# Fitting a nanobody to a stress-response A/B barrel protein

The nanobody covers a largely hydrophobic surface on a stress-response A/B barrel domain-containing protein from Dikarya. The patch runs from helices through a loop to neighbouring strands and includes several polar side chains.

Target sequence: MSILHIVMFQFKPSISTTQIHNICTNMLSLSQKCLHPESQQPYVKSYGGGKDTSPEGLQGGLTHAFISEFQSEEDRTYYLQRDPAHLAFVASLDGVVEQVRVMDFESGKF

Starting nanobody: QVQLQESGGGLVQAGGSLRLSCTYSGQLYSSTKLGWFRQAPGKERETVATIFAYIDITQYADAVKGRFTISRDNAKDTVYLEMNSLKPEDTAVYYCASWDIFIPLSRIENWGQGTQVTVSS

The two are predicted to dock like this:
């Protein structure tokens, strides 16, 4: 069973374009830095991320999106609660993010 | 919903020490912080010390740096505030809270009931 994990950000107005670029690069790097506790191999698959370009105006202020995948609920739980690379990344967002939206789903399950 | 309960308050002489405990229940995440706040009579509630739920990154108010230490024991679902070198100006009701870093502090709804700390001169 795989779980798609979508994260979208709006950054605070005080955060520079350079800082935003660095944060986004760090977010993408998690696919390599997050290592499974037993195998010590990457376990979070990235489908990339980037700045919104949608012309429809339905972003609700969010500006950047990222797509990842877990192979199991156990992997997601480890990522969210224990993975030191992910924990450090989330702590680095304190005071930086105006809003965040997260959605998780299994493809085709409604 | 995280529920929180404080204990360990009391009356202590200036220069003394107290340890506050806060037990919590509910789901915590990587973005969750736990912390101690205080409210003295006639003043606004203020942040004292904070710690992340799953990483040892802490922050302290300037007025308590070097005197207070926040810690947690996730096996016991408890966060602590070790208060040393207490001063009369530390007298307040102390509250434990949890929040997500993406929610403004003004919108924190998960508070304990508070525990009174009184420091006599």
């Amino acid at each position: 069973m795989s779980i798609l994990h979508i994260v979208m950000f709006q950054f605070k107005p005080s955060i520079s374009t350079t800082q935003i670029h660095n944060i986004c690069t760090n977010m993408l790097s998690l696919s390599q830095k997050c290592l499974h506790p037993e195998s010590q191999q990457p376990y979070v698959k990235s489908y990339g991320g980037g700045k919104d370009t949608s012309p429809e105006g339905l972003q609700g202020g969010l500006t950047h999106a990222f797509i990842s995948e877990f192979q199991s609920e156990e992997d997601r739980t480890y990522y969210l609660q224990r993975d030191p690379a992910h924990l450090a990344f989330v702590a680095s967002l304190d005071g930086v993010v105006e809003q965040v939206r997260v959605m998780d789903f299994e493809s085709g399950k409604f | 919903q995280v529920q929180l309960q404080e204990s360990g308050g009391g009356l202590v002489q200036a220069g003394g020490s107290l340890r506050l405990s806060c037990t919590y229940s509910g789901q915590l995440y990587s973005s969750t912080k736990l912390g101690w706040f205080r409210q003295a009579p006639g003043k606004e509630r203020e942040t004292v010390a904070t710690i992340f739920a799953y990483i040892d990154i802490t922050q302290y108010a300037d007025a308590v740096k070097g005197r207070f230490t926040i810690s947690r024991d996730n096996a016991k679902d408890t966060v602590y505030l070790e208060m040393n070198s207490l001063k009369p100006e530390d007298t307040a009701v102390y509250y434990c809270a949890s929040w997500d870093i993406f929610i403004p502090l003004s919108r924190i709804e998960n508070w304990g009931q508070g525990t009174q700390v009184t420091v006599s001169s």

All structures and binding effects here are computed, not measured. Numbering is sequential along each chain, with no antibody scheme. Each variant is compared with the parent, the best design so far, and every substitution is in the binder.

## CDR2 and its neighbouring loops

Q: In CDR2, Phe52 rests on target Ala91 and Asp94, and Tyr54 on target Gln81 and Leu87. What do F52I and Y54L do?

A: They are predicted to diminish binding, so the parent stays. Leu54 keeps both partners and binder Gln27 gains a hydrogen bond to target Gln81, but Ile52 loses Asp94. Aromatic rings may cover this surface better.

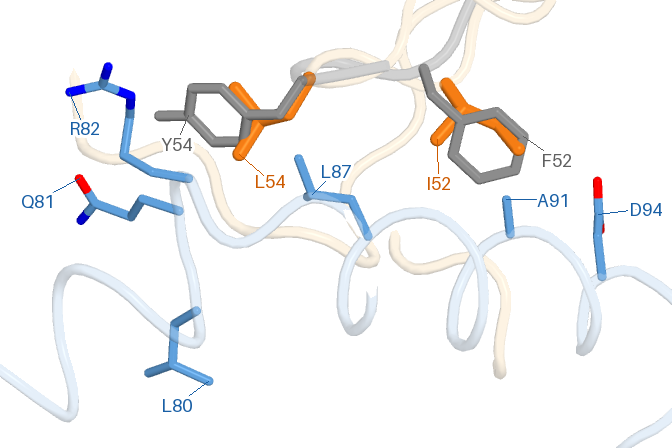
F52I and Y54L near target Gln81, Leu87, Ala91 and Asp94, with old side chains gray, new ones orange and target residues blue. In every panel, a dashed line is a polar contact in that particular model; the discussion ignores those that don't recur across predictions.

Q: Ser31 in CDR1 grazes target Val90, while Phe102 in CDR3 lies against target Leu93, Val97 and Val100. How does S31L with F102M fare?

A: This variant is far less likely to bind, by the model, and is dropped. No reliable pose emerges to show which substitution matters.

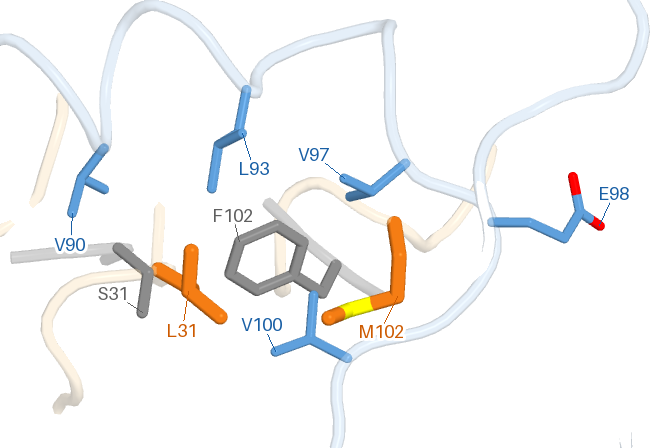
S31L and F102M near target Val90, Leu93, Val97 and Val100.

Q: Y54F removes a hydroxyl beside target Gln81 and Leu87. I101R replaces a CDR3 isoleucine touching target Val90, Leu93 and Asp94. What follows?

A: Predicted binding diminishes sharply, and the parent stands. The pose is uncertain. Arginine's charge may sit poorly against Val90 and Leu93, though the missing hydroxyl could also count.

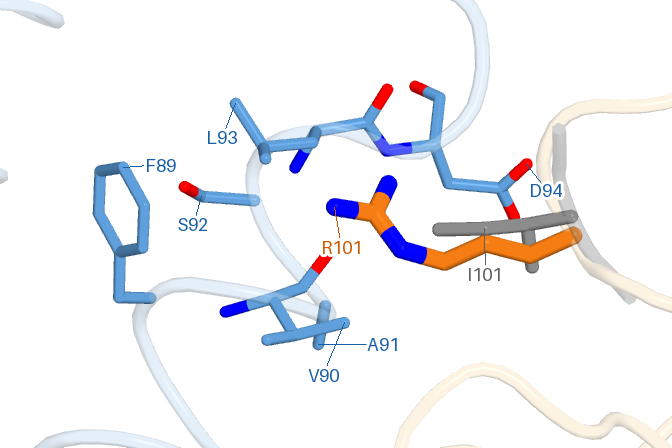
I101R, laid onto the parent's pose, near target Val90, Leu93 and Asp94.

Q: Ile55 in CDR2 touches target Leu87 and Ala88, and binder Phe102 covers target Leu93, Val97 and Val100. What about I55L with F102Y?

A: The pair is predicted to diminish binding and is not kept. Tyr102 adds target Phe9 to the old contacts, while Leu55 loses Ala88. Shifted branching, or a hydroxyl among nonpolar groups, may be the cost.

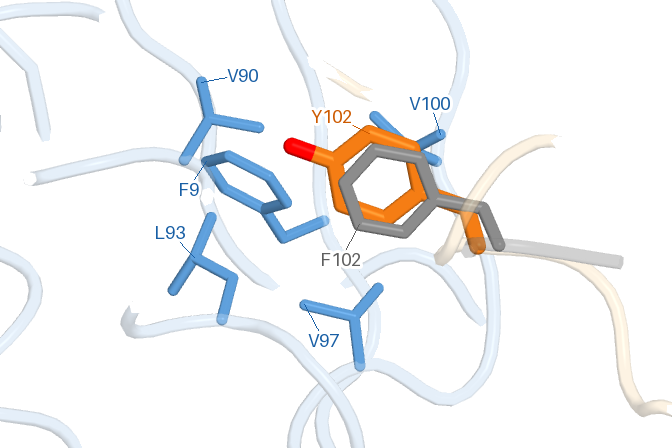
F102Y near target Phe9, Leu93, Val97 and Val100.

Q: Y29M changes a CDR1 residue that skims target Leu80, and I101L reshapes the side chain on target Val90, Leu93 and Asp94. What results?

A: The model finds binding less likely, so the parent remains. Leu101 keeps those partners, Met29 has no stable contact, and binder Ser30 loses target Val90, suggesting that CDR1 sits less snugly.

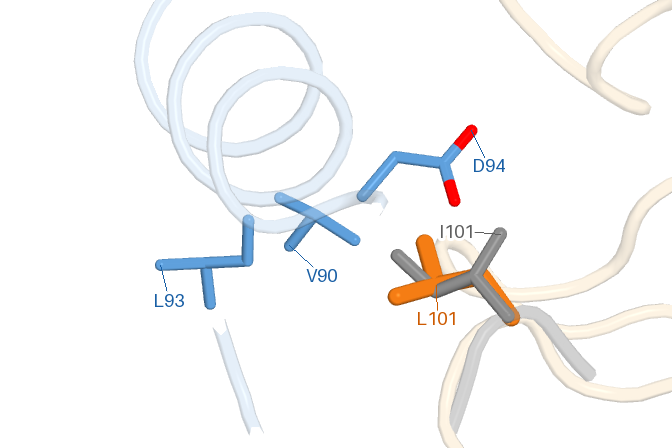
I101L near target Val90, Leu93 and Asp94.

Q: Lys33 in CDR1 forms a salt bridge with target Asp94, and binder Tyr54 meets target Gln81 and Leu87. What happens with K33N and Y54N?

A: They are predicted to diminish binding greatly and are discarded. The model cannot place this variant confidently. Short, neutral asparagines probably replace neither the charge pair nor the ring's packing.

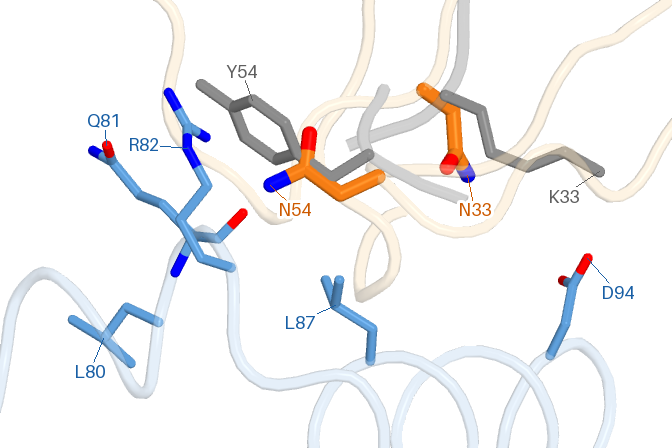
K33N and Y54N, laid onto the parent's pose, near target Gln81, Leu87 and Asp94.

Q: F52Y enlarges the ring on target Ala91 and Asp94, and Y54W the one on target Gln81 and Leu87. How do they compare with the parent?

A: Binding is much less likely, by the model, and neither is kept. Tyr52 adds a hydrogen bond to Asp94, but Trp54 loses Gln81 and binder Ile101 loses target Leu93. The extra bulk may unseat the wider interface.

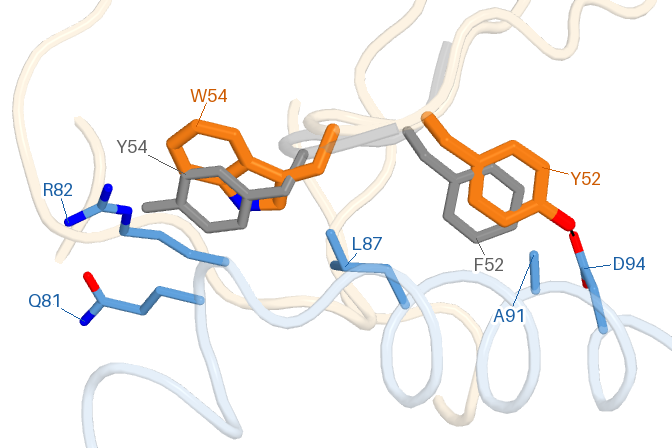
F52Y and Y54W near target Gln81, Leu87, Ala91 and Asp94.

## CDR1 and CDR3, from helix to strand

Q: Binder Tyr29 and Ser31 only brush target Leu80 and Val90, respectively. What do Y29F and S31H change?

A: Predicted binding is about the same, and the parent is retained. Phe29 has no steady partner and His31 still just brushes Val90, so the interface seems little altered.

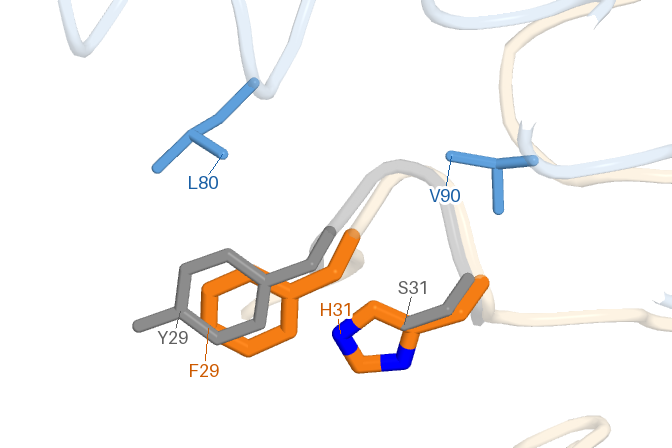
Y29F and S31H near target Leu80 and Val90.

Q: In CDR1, Leu28 lightly touches target Gln81, as Ser31 does target Val90. What comes of L28D with S31I?

A: Modelled binding diminishes, and the variant is set aside. Neither new residue holds a contact, and binder Ser30 loses both its backbone hydrogen bond with target Leu80 and its packing against Val90. Residues with little contact may still position their neighbours.

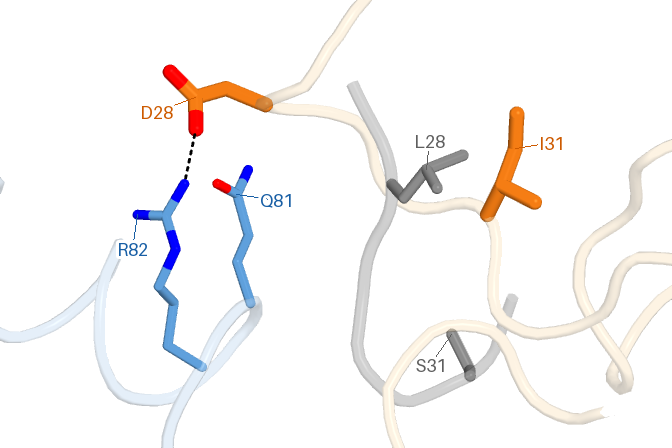
L28D and S31I near target Gln81 and Arg82, with the parent laid onto the variant's pose.

Q: I57L alters a CDR2 residue grazing target Ala91, and F102L removes the ring on target Leu93, Val97 and Val100. What is the effect?

A: The pair is predicted to diminish binding severely, leaving the parent in place. With no dependable pose, contacts cannot explain why.

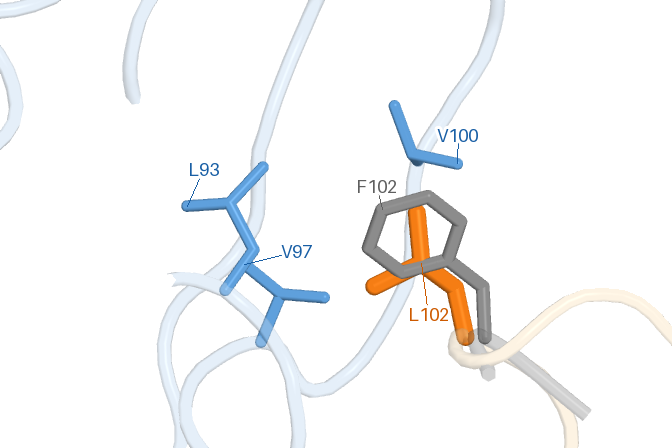
F102L near target Leu93, Val97 and Val100.

Q: Binder Tyr29 skims target Leu80, while binder Ser30 makes a backbone hydrogen bond with Leu80 and touches target Val90. How does Y29S with S30P fare?

A: It is predicted to boost binding and becomes the parent. Ser29 has no stable contact, while Pro30 gives up the hydrogen bond and nestles against target Leu80, His86 and Val90. Proline may add nonpolar packing and stiffen the loop, though neither substitution is tested alone.

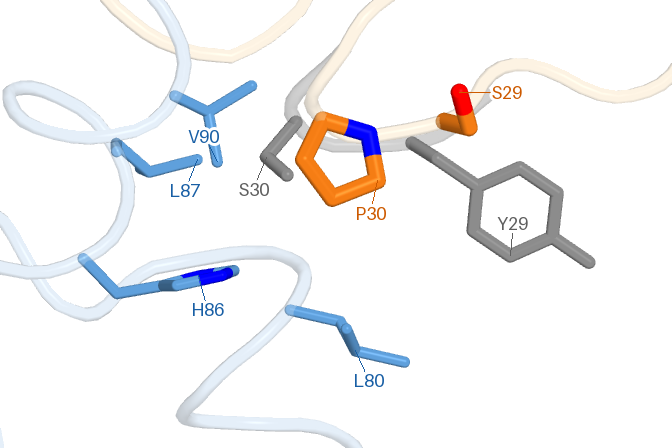
Y29S and S30P near target Leu80, His86, Leu87 and Val90.

Q: In this parent, S31W replaces the serine grazing target Val90, and F102E the ring on target Leu93, Val97 and Val100. What happens?

A: The variant is more likely to bind, by the model, and both substitutions carry forward. Trp31 reaches target Phe9, Val90, Leu93 and Val100. Glu102 touches target Gln99, hydrogen-bonds to the Val100 backbone and forms a salt bridge with target Arg101. Binder Lys33 gains packing against target Asp94, and binder Ile101 against target Val97.

Tryptophan plausibly takes over the hydrophobic patch, freeing position 102 for polar contacts along the strand. The credit belongs to the pair.

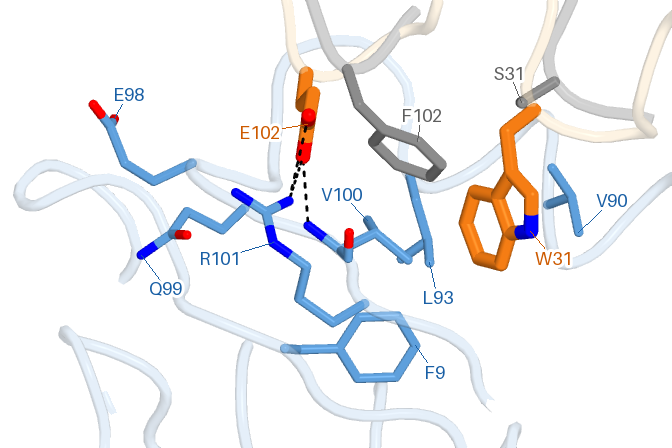
S31W and F102E near target Phe9, Val90, Leu93, Gln99, Val100 and Arg101.

## Contacts across the three loops

Q: Binder Pro30 sits on target Leu80, His86 and Val90, and binder Tyr54 on target Gln81 and Leu87. What do P30V and Y54P do?

A: Predicted binding diminishes steeply, so the parent holds. No trustworthy pose results. Removing one proline and adding another may reshape both loops.

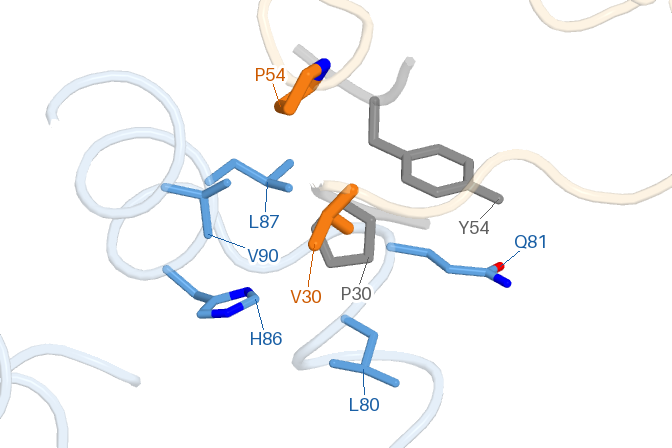
P30V and Y54P near target Leu80, Gln81, His86, Leu87 and Val90.

Q: Y54I replaces the ring on target Gln81 and Leu87, and I101T the isoleucine now on target Leu93, Asp94 and Val97. What follows?

A: The model rates binding far less likely, and the variant is dropped. Its placement is unresolved, but both substitutions shrink side chains that probably supply useful packing.

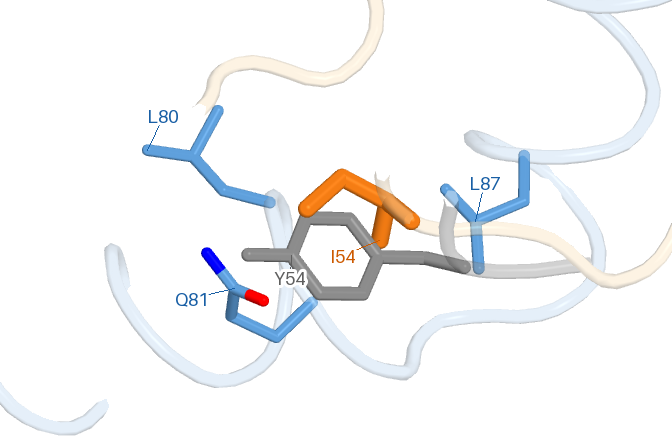
Y54I near target Leu80, Gln81 and Leu87.

Q: Binder Trp31 spans target Phe9, Val90, Leu93 and Val100, and binder Lys33 pairs with target Asp94. What about W31V with K33R?

A: Together they are predicted to diminish binding greatly and are not adopted. The pose is unreliable. Valine is probably too small for the patch, and arginine, though still positive, may fit differently.

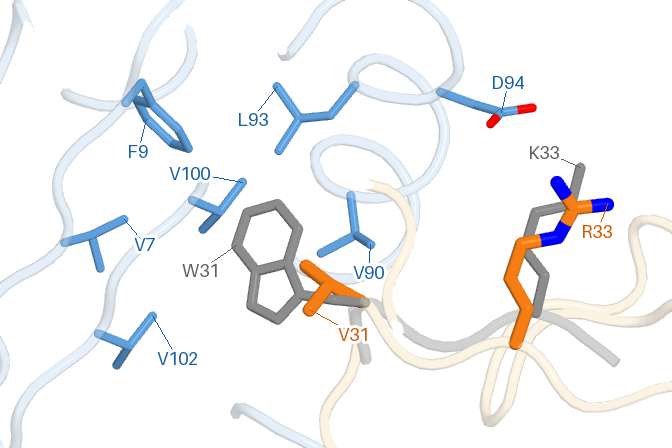
W31V and K33R near target Phe9, Val90, Leu93, Asp94 and Val100.

Q: Y54Q swaps the ring on target Gln81 and Leu87 for an amide. E102D shortens the acid engaging target Gln99, Val100 and Arg101. What results?

A: Binding is less likely, by the model, and the parent stays. Both residues keep their partners, so the contacts do not explain the decline.

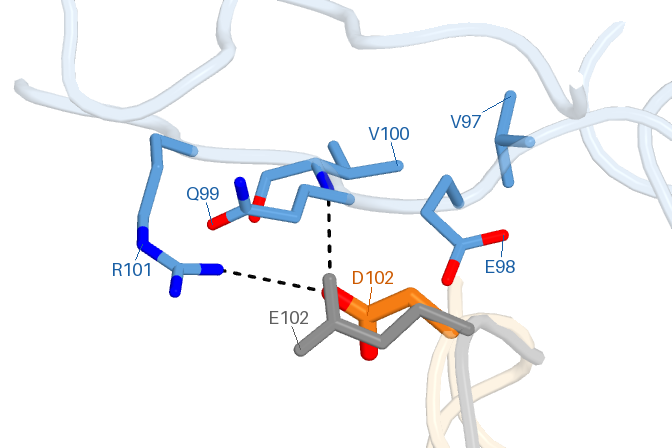
E102D near target Gln99, Val100 and Arg101.

## The whole interface

The best design carries Y29S, S30P, S31W and F102E. By the model, it is far more likely to bind than the start, and its interface is predicted with confidence.

Final nanobody: QVQLQESGGGLVQAGGSLRLSCTYSGQLSPWTKLGWFRQAPGKERETVATIFAYIDITQYADAVKGRFTISRDNAKDTVYLEMNSLKPEDTAVYYCASWDIEIPLSRIENWGQGTQVTVSS

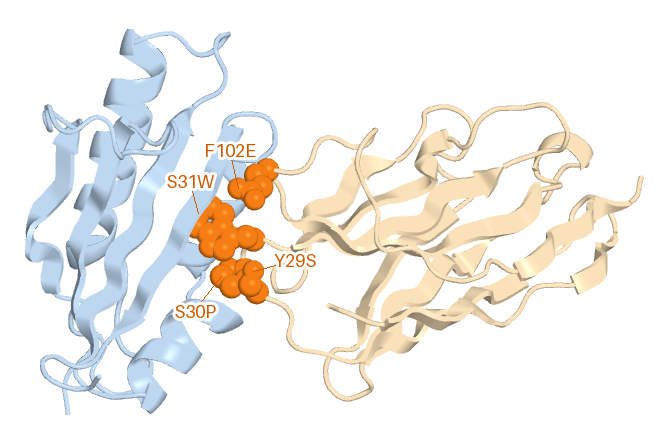
The final complex, with the target pale blue, the binder pale orange and side chains that differ from the start as orange spheres.

The predictions favor a hydrophobic core supported by charge pairs. In CDR1, they favor Pro30, alongside Ser29, against target Leu80, His86 and Val90. They also favor a large aromatic at position 31 over target Phe9 and Leu93, combined with glutamate at 102 facing target Arg101. Binder Lys33 supplies the positive partner for target Asp94.

The favored design also keeps aromatic Phe52 and Tyr54 and branched Ile55 on the helical surface, and hydrophobic Ile101 by target Leu93 and Val97. Every variant altering these four has diminished predicted binding, although substitutions always come in pairs. The predictions argue against resizing the CDR2 rings, making position 101 polar or charged, and loosening position 30 from the helices.